Minibinder design against a Robertkochia DUF192 protein

A tyrosine on a short helix is the landmark of this site on the DUF192 domain-containing protein from Robertkochia. Beyond that helix, the site consists of loops bearing a pair of glutamates, another tyrosine and several basic residues. The structures and binding effects described here all come from computation, and none has been measured.

Target sequence: MLRRSLLLLFLALTACKEEKSRAISETPVTFTREATAQIYKGDSLLVDQLEIEIAETPYERQTGLMYRESMKQDQGMWFIFEEEAPRAFYMKNTLIALDILYADKHGRIVSIVKNATPFDKASLPSKYPAKYVLELNAGTADLWNISIQDSIAVKRMDDGK

Starting binder, 88 residues: MKELIKAFKEFAKEKGITDEFFEKYKMNDSTIKDMYLYTKEVKERQGPLTDEEFVEKFEDYGRINGAEVTEKDKELVKNINRFFLANL

Computed backbone of the complex, before any changes:
Amino acid sequence: MLRRSLLLLFLALTACKEEKSRAISETPVTFTREATAQIYKGDSLLVDQLEIEIAETPYERQTGLMYRESMKQDQGMWFIFEEEAPRAFYMKNTLIALDILYADKHGRIVSIVKNATPFDKASLPSKYPAKYVLELNAGTADLWNISIQDSIAVKRMDDGK
Amino acid sequence: MKELIKAFKEFAKEKGITDEFFEKYKMNDSTIKDMYLYTKEVKERQGPLTDEEFVEKFEDYGRINGAEVTEKDKELVKNINRFFLANL
């Protein structure tokens, strides 16, 4: 009984003949600290020492936090675009709920999408031109009182200088 | 990169990818560059995108920009992948 059920399950998997998405098999499961961020409300330091992973190439930006099972409260992903322009994100293949902070070329937050739903393919537009995006765990913007007009400053750790 | 984008637009015209197609999917020089560079990096990391994988990515791109990729458009989108792969 057990042997027969196990064999059927194994054959079903092999009989699909679909190749696994290569993006799924290649995605890292661990957070890579590449920078730190500070967030200011006016001149007041609101958040210090936010750990940052950077998404800078089209591949890195497209992948983002997809497939990640968790991220610490004090961790985020910083997306860098070449131009300030309207942006739209989605939550395809994204397991954790996120706050998405769109920032202009000066690092000033122009819009926030709070509590973006895991796996949702719907468009989450920036509403205003953005050059940068910060992704945090859902609820972090409220917890830390981050709002539109606050400023994000990011310093790379890899340069050490 | 200017030469690649120019060549792409000439190829697109020959394949029946019209200005209406570019307007529908909000494609401009910046998005063409990003799609090409994405295709290049996927090949370097994992091997070349299949036409079906590229169509899936293009469907995601279309959806977030308010455009649905029709069955007719899918054949045009496959030609975009073939152009990028031929020009890596």
């Amino acid at each position: 009984m057990l042997r027969r059920s196990l064999l059927l399950l194994f054959l079903a998997l092999t009989a699909c003949k679909e190749e696994k998405s290569r993006a799924i098999s290649e995605t890292p499961v661990t957070f890579t600290r590449e920078a730190t961020a500070q967030i200011y409300k006016g001149d007041s330091l609101l958040v210090d020492q936010l750990e940052i992973e950077i998404a800078e190439t089209p591949y890195e930006r497209q992948t983002g936090l997809m497939y990640r099972e968790s991220m610490k409260q004090d961790q985020g992903m910083w997306f860098i675009f070449e131009e300030e322009a309207p942006r739209a994100f989605y939550m395809k293949n994204t397991l954790i709920a996120l706050d998405i902070l769109y920032a202009d070329k000066h690092g000033r937050i122009v819009s926030i999408v709070k509590n973006a739903t895991p796996f949702d393919k719907a468009s989450l537009p920036s509403k205003y031109p953005a050059k940068y995006v910060l992704e945090l765990n859902a609820g972090t913007a409220d917890l830390w009182n981050i709002s539109i007009q606050d400023s994000i400053a990011v310093k790379r750790m890899d340069d050490g200088k | 990169m200017k030469e690649l984008i120019k060549a792409f637009k000439e190829f697109a015209k020959e394949k029946g990818i019209t200005d209406e197609f570019f307007e529908k999917y909000k494609m401009n020089d910046s998005t063409i560059k990003d799609m090409y560079l994405y295709t290049k990096e996927v090949k370097e990391r994992q091997g070349p995108l299949t036409d079906e994988e590229f169509v899936e990515k293009f469907e995601d791109y279309g959806r977030i920009n308010g455009a649905e990729v029709t069955e007719k458009d899918k054949e045009l989108v496959k030609n975009i992948n073939r152009f990028f792969l031929a020009n890596l």

In the starting model, binder helix 3 lies against Pro58 and Tyr59 of the target helix, while binder helix 4 meets the loop residues around target Tyr90. Each candidate carries several binder mutations and is compared with the parent, meaning the best design so far. Until a candidate replaces it, the parent is the starting binder.

Candidate 1. Glu41Gly, Glu56Asp, Lys57Arg and Arg63Ile are predicted to destabilize the complex greatly. In the parent, binder Glu41 hydrogen-bonds to target Thr57 and rests on Tyr59, binder Glu56 pairs with target Lys92, and binder Arg63 bonds to the backbone of target Lys121. Glycine and isoleucine cannot make those side-chain bonds, aspartate has less reach, and Arg57 keeps a positive charge. The candidate cannot be placed reliably, so these explanations are inferences.

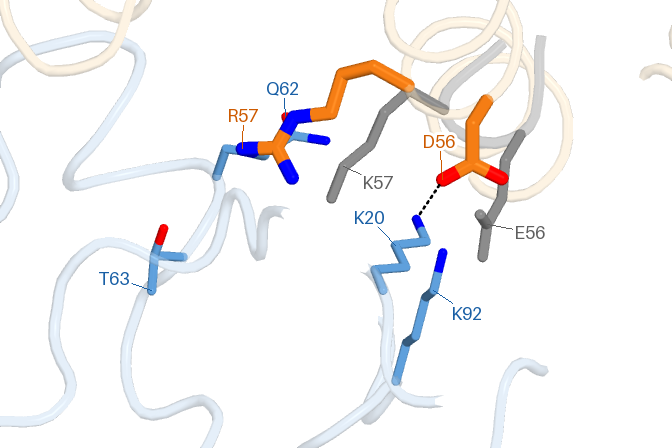
Lys57Arg and Glu56Asp near target Gln62 and Lys92, with old side chains gray, new ones orange and target residues blue. The close-ups each come from a single predicted structure, whose polar contacts are dashed; only those that persist from model to model count as bonds in the text.

Candidate 2. Scoring Lys26Phe and Gln46Glu suggests poorer binding. Binder Phe26, in a loop, finds a new contact with target Pro86. Binder Glu46 keeps the hydrogen bond to target Tyr59 and forms a salt bridge with Arg22. On helix 4, however, binder Asp60 loses its bridge to target Lys92 and binder Arg63 its bond to target Lys121, losses that may outweigh the gains.

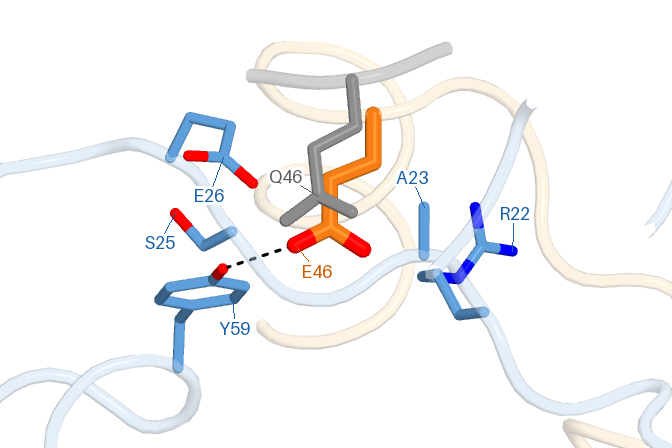
Gln46Glu beside target Arg22, Glu26 and Tyr59.

Candidate 3. With Asp34Thr, Tyr38Leu, Glu53Ala and Asp60Thr, predicted binding is far weaker than the parent's, and no dependable placement emerges. Threonine cannot replace the charge that binder Asp34 offers target Arg61, or that binder Asp60 offers target Lys92. Leucine also lacks the broad ring with which binder Tyr38 covers target Pro58, Tyr59 and Gln62. Any of these could contribute, whereas binder Glu53 only grazes the target to begin with.

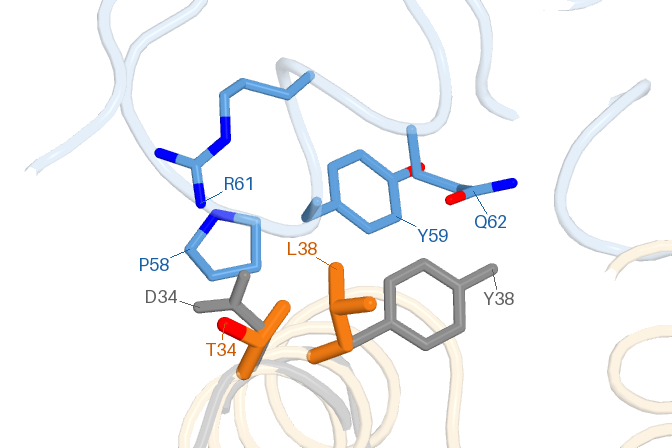
Tyr38Leu and Asp34Thr overlaid on the parent's pose, with target Pro58, Tyr59, Arg61 and Gln62.

Candidate 4. Asp34Ala, Arg45Glu, Glu53Gly and Asp60His sharply destabilize the modelled complex, leaving its arrangement uncertain. The same aspartates again lose their charge, and binder Arg45, which lies against target Tyr59, becomes acidic. Glycine may also loosen helix 4. The separate costs cannot be told apart.

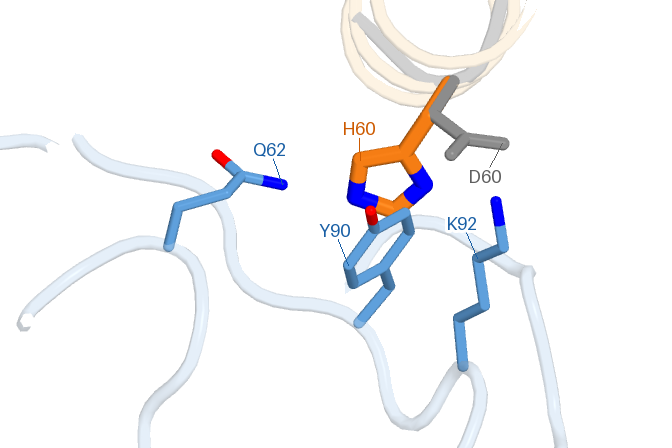
Asp60His overlaid on the parent's pose, with target Gln62, Tyr90 and Lys92.

Candidate 5. Scoring Arg45Lys and Gln46Glu suggests essentially unchanged binding. Binder Lys45 rests on target Tyr59 as arginine does, consistent with either long, basic side chain suiting that ring. Binder Glu46 bonds to Tyr59 and pairs with target Arg22, but the binder shifts and its Arg63 loses the bond to target Lys121. Gains and losses may cancel, and the parent stays.

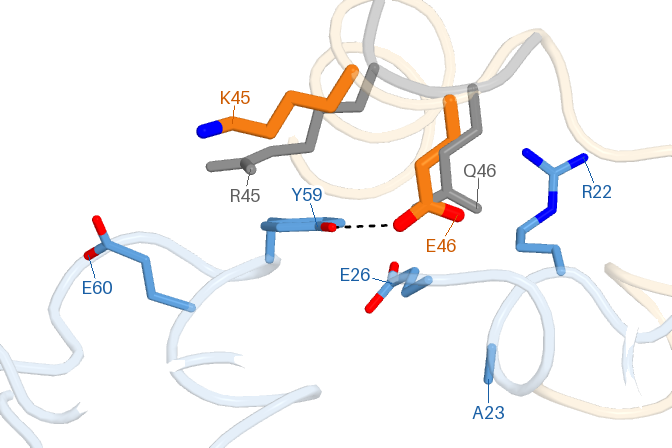
Gln46Glu and Arg45Lys with target Arg22, Tyr59 and Glu60.

Candidate 6. Lys33Gln with Arg63Leu is predicted to be much weaker than the parent, with no trustworthy binding geometry. Glutamine removes the charge behind binder Lys33's salt bridge to target Glu82. Leucine could preserve some of binder Arg63's nonpolar contact with target Lys121, but cannot donate a side-chain hydrogen bond to its backbone. Both helices thus give up a polar attachment, which may explain the drop.

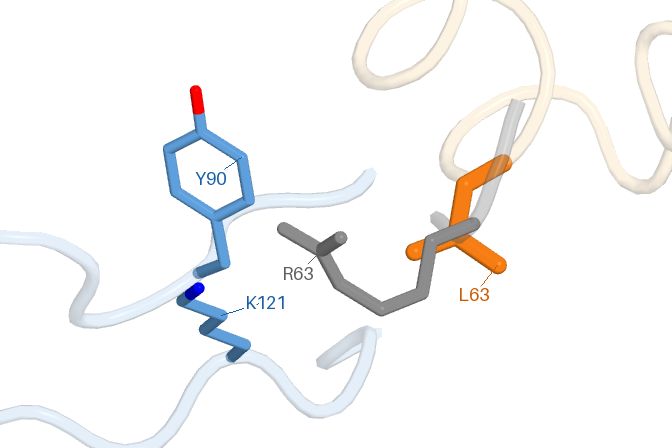
Arg63Leu beside target Tyr90 and Lys121.

Candidate 7. The computed outcome of Asp34Ile, Gln46Lys, Leu49Asp and Arg63Gln is a far less stable complex. The model settles on no clear placement. Binder Ile34 cannot pair with target Arg61, binder Lys46 could bring like charge toward target Arg22, and binder Gln63 may be too short to reach the target Lys121 backbone. Binder Leu49 has only a glancing contact to lose.

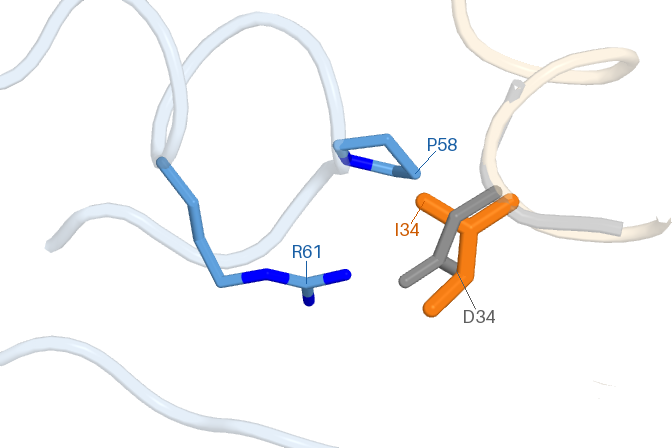
Asp34Ile overlaid on the parent's pose, with target Pro58 and Arg61.

Candidate 8. Scoring Asp34Glu, Arg63Gly, Ile64Met and Leu88Gln suggests much poorer binding, and the pose is unresolved. Binder Glu34 keeps the negative charge but lengthens the side chain, while Gly63 removes one altogether. Methionine replaces binder Ile64, whose compact shape fits against target Ala88, Tyr90 and Ser123. Binder Leu88 has no lasting target contact. With so much changed, the result says little about glutamate at 34.

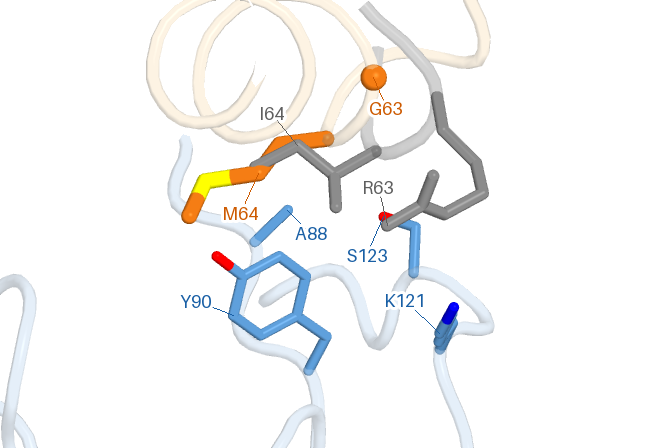
Ile64Met and Arg63Gly with target Ala88, Tyr90, Lys121 and Ser123.

Candidate 9. Against the parent, Asp34Val with Thr50Tyr is far weaker in prediction and finds no convincing placement. Binder Thr50 sits in a loop without steady target contact, so suspicion falls on position 34. Valine might still touch target Pro58, but leaves Arg61 without its acidic partner. A disruptive effect of the bulky tyrosine remains possible.

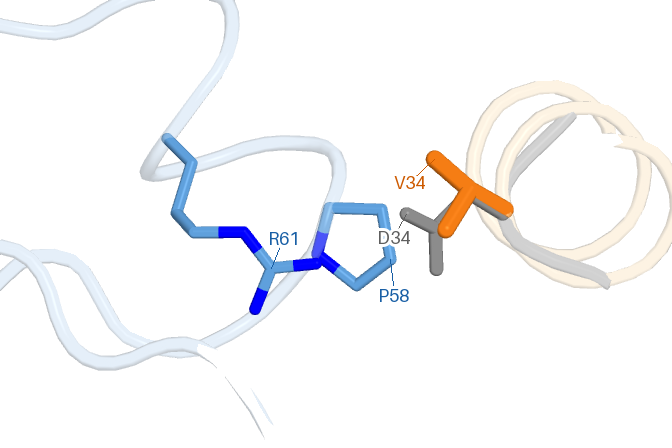
Asp34Val overlaid on the parent's pose, with target Pro58 and Arg61.

Candidate 10. Lys33Arg and Ile64Val are predicted to stabilize the complex. Binder Arg33 bridges to both target Glu82 and Glu83, where lysine reaches only Glu82, and binder Ser30 gains a hydrogen bond to Glu83. Binder Val64 retains isoleucine's contacts, including the backbone hydrogen bond with target Ser123. Arginine's broad charged group is the likelier source of the gain, though it is not tested alone. Both mutations pass into the new parent.

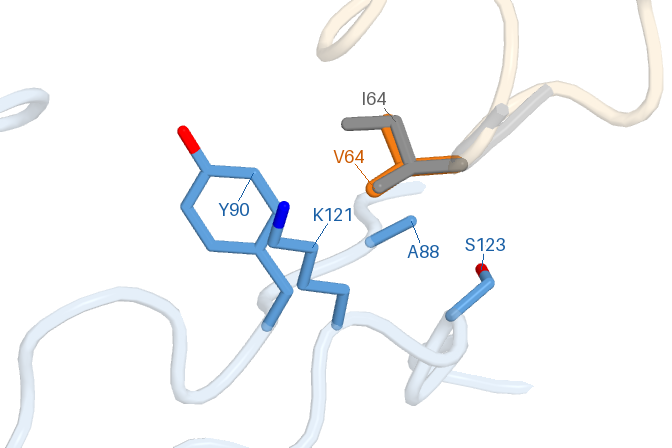
Ile64Val with target Ala88, Tyr90, Lys121 and Ser123.

Candidate 11. Scoring Tyr38Leu, Val42Ala, Gly47Tyr and Glu53Leu suggests far poorer binding than the new parent's. Binder Tyr38 and Val42 both press against target Tyr59, and shrinking them probably leaves that ring poorly covered, although the model gives no reliable pose to confirm it. Binder positions 47 and 53 have no steady target contact, but replacing the loop glycine could strain the fold.

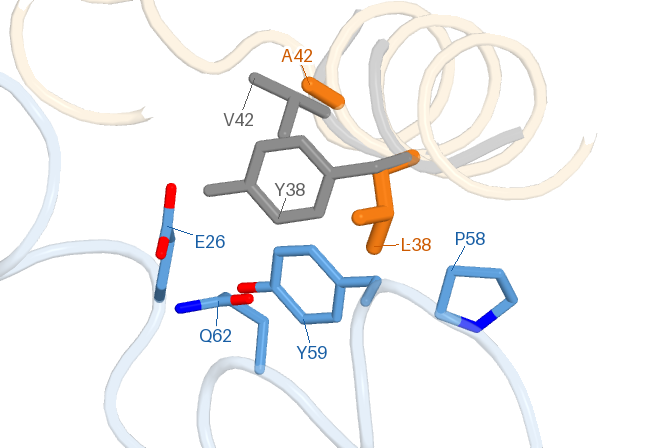
Tyr38Leu and Val42Ala overlaid on the parent's pose, with target Pro58, Tyr59 and Gln62.

Candidate 12. Val42Ala, Arg45Ile, Pro48His and Arg63Asp together are expected to bind much more weakly than the parent, and their binding geometry is undetermined. Binder Ala42 and Ile45 offer shorter side chains to target Tyr59. Binder Asp63 swaps a hydrogen-bond donor for an acid, a poor match for a backbone carbonyl at target Lys121. Binder Pro48 makes no steady contact in this parent.

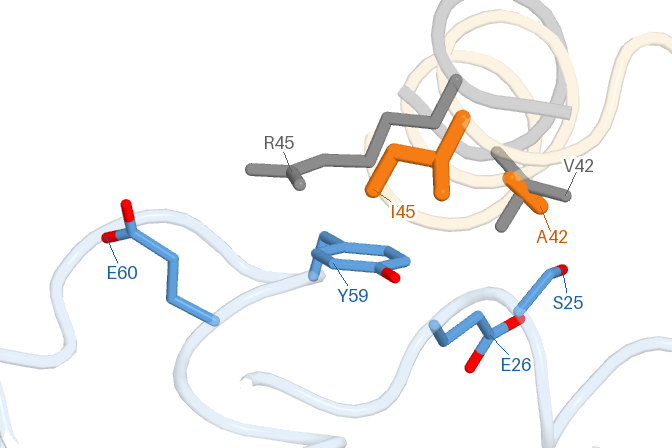
Arg45Ile and Val42Ala overlaid on the parent's pose, with target Glu26, Tyr59 and Glu60.

Candidate 13. Tyr38Phe, Arg45His, Glu53Asp and Arg63Gln heavily destabilize the predicted complex, which has no well-defined pose. Binder Phe38 keeps the ring, and the parent shows no hydrogen bond for the missing hydroxyl. Binder position 53 is free of steady contact. Losing the long arginines that meet target Tyr59 and Lys121 is a plausible cause, but phenylalanine cannot be cleared.

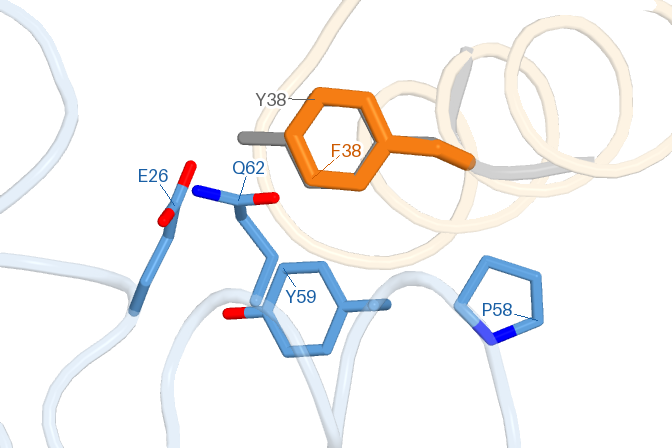
Tyr38Phe overlaid on the parent's pose, with target Pro58, Tyr59 and Gln62.

Candidate 14. Scoring Arg33Tyr, Arg45Ile, Glu53Asp and Lys57Glu suggests much poorer binding. Binder Tyr33 loses hold of target Glu82 and Glu83, while binder Ile45 still touches target Tyr59 and Asp53 stays out of contact. Binder Glu57 might be expected to attract target Lys92, yet only brushes it. The binder shifts, and although its Glu41 gains a bond to the Tyr59 backbone, its Glu56 releases target Lys92 and its Asp60 no longer bonds to target Tyr90. The lost polar links probably dominate.

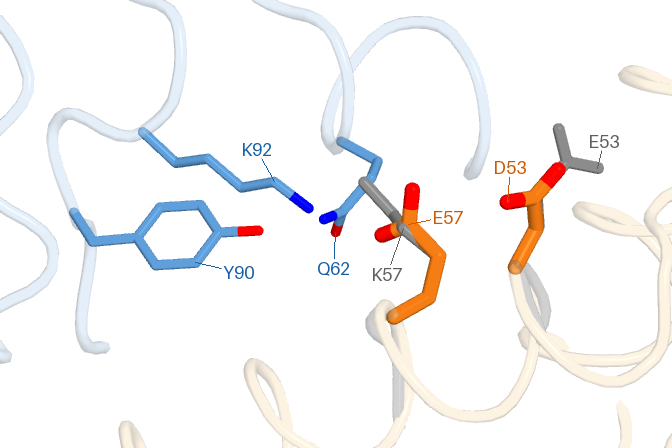
Lys57Glu and Glu53Asp near target Gln62, Tyr90 and Lys92, with the parent overlaid on the candidate's pose.

Candidate 15. Compared with the parent, Arg45His with Val64Leu is predicted to be far weaker, with no credible placement. Histidine has less reach than binder Arg45 along target Tyr59 and is mostly uncharged. Leucine branches farther from the backbone than valine or isoleucine and may fit poorly against target Ala88, Tyr90 and Ser123. Either mutation could be responsible.

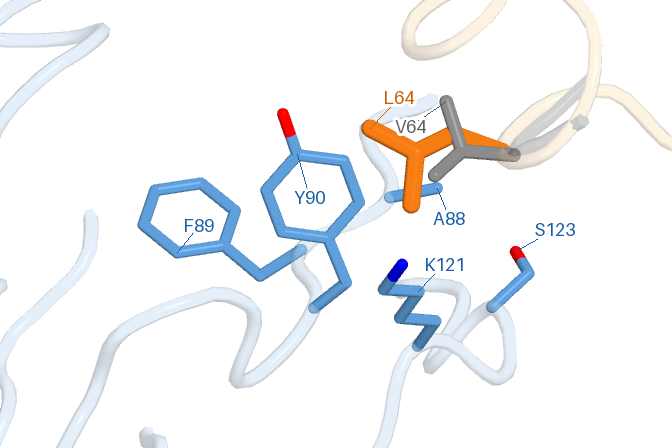
Val64Leu with target Ala88, Phe89, Tyr90 and Ser123.

Candidate 16. Phe22Met, Leu37Ile, Gln46Glu and Val64Ile stabilize the modelled complex. Binder Glu46 bonds to and rests on target Tyr59, whereas this parent's glutamine lies against target Glu26. Binder Ile37 keeps the contact with target Pro58, Ile64 keeps valine's contacts, and Met22, in helix 2, makes no steady contact. Binder Glu41 settles against target Thr57, bonds to the Tyr59 backbone and no longer crowds the like-charged Glu60. A closer fit around Tyr59 may explain the gain, but Gln46Glu also appears in candidates 2 and 5 without a net benefit. All four mutations are carried forward.

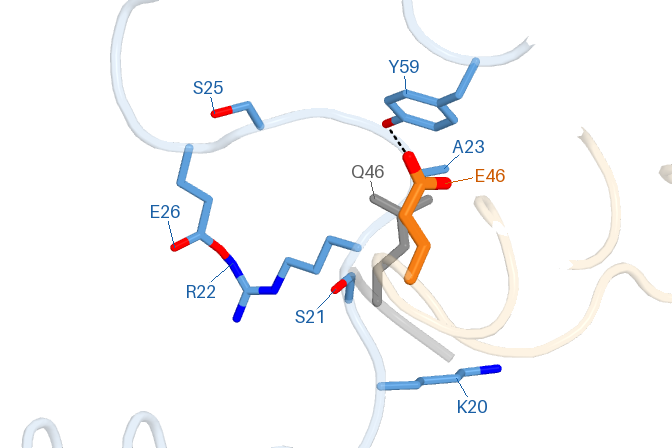
Gln46Glu with target Arg22, Glu26 and Tyr59.

Candidate 17. Scoring Arg33Asn and Ile37Leu suggests far poorer binding. Short, neutral binder Asn33 gives up arginine's contact with target Glu82 and its salt bridge to Glu83. Binder Leu37 still meets target Pro58, but binder Glu41 loses its close fit against target Thr57 and its bond to the Tyr59 backbone. Earlier parents tolerate Leu37, making position 33 the stronger suspect.

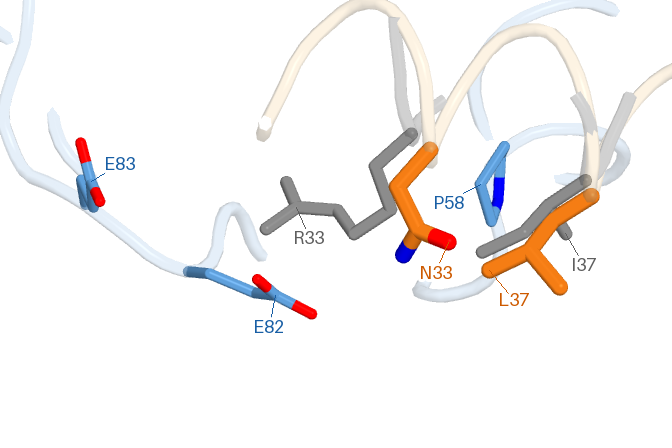
Arg33Asn and Ile37Leu with target Pro58, Glu82 and Glu83.

Candidate 18. Arg45Asn with Glu56Ile is weaker than the parent in prediction. Binder Asn45 still contacts target Tyr59, but binder Ile56 cannot form glutamate's salt bridge and only skims target Lys92. The binder also shifts. The missing charge pair is the most visible explanation, though the shorter side chain at 45 may contribute.

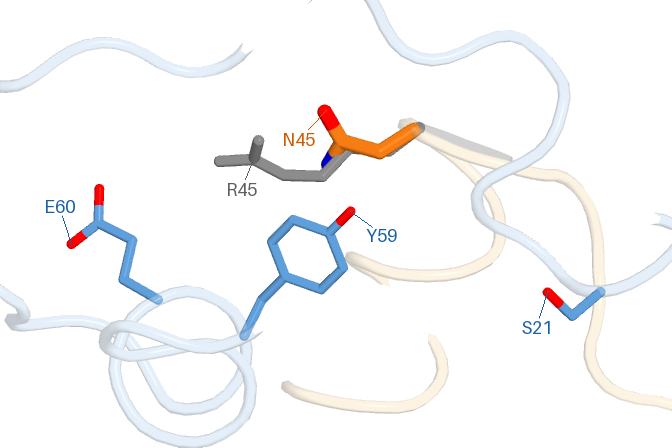
Arg45Asn beside target Ser21, Tyr59 and Glu60.

Candidate 16 is the best design overall, with a confidently modelled interface and predicted binding far better than the start's. It differs from the start by Phe22Met, Lys33Arg, Leu37Ile and Gln46Glu, position 64 having returned to isoleucine.

Final binder: MKELIKAFKEFAKEKGITDEFMEKYKMNDSTIRDMYIYTKEVKEREGPLTDEEFVEKFEDYGRINGAEVTEKDKELVKNINRFFLANL

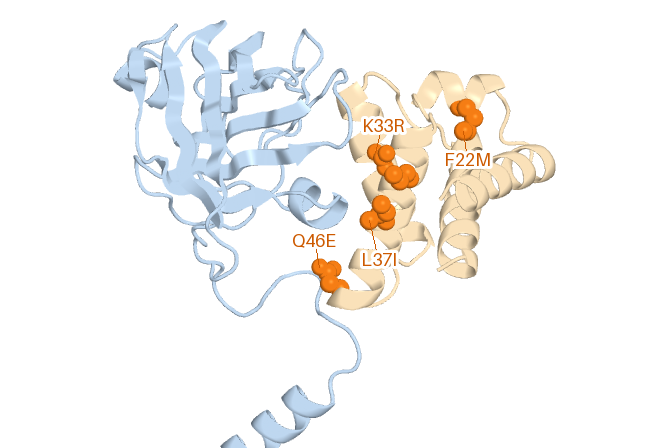
The whole final complex, with the target pale blue, the binder pale orange and side chains that differ from the start as orange spheres.

On helix 3, the predictions favor a binder that encloses target Pro58 and Tyr59. Binder Ile37, Tyr38 and Val42 supply the nonpolar and aromatic surface, Glu41 and Glu46 supply hydrogen bonds, and position 45 does best with a long basic side chain, arginine or lysine. Toward the start of that helix they favor complementary charges: binder Arg33 for target Glu82 and Glu83, supported by Ser30, and binder Asp34 for target Arg61.

On helix 4, they favor acidic binder residues at 56 and 60 for target Lys92, with Asp60 also bonding to Tyr90. Binder Arg63 suits the target Lys121 backbone, and isoleucine or valine at binder position 64 suits the surface formed by target Ala88, Tyr90 and Ser123.

The changes to avoid, on these predictions, are removing the charge at binder 33, 34, 56 or 60, replacing Arg63, shrinking Tyr38 or Val42, and putting leucine or methionine at 64. Each is seen only alongside other mutations, so the individual costs remain uncertain.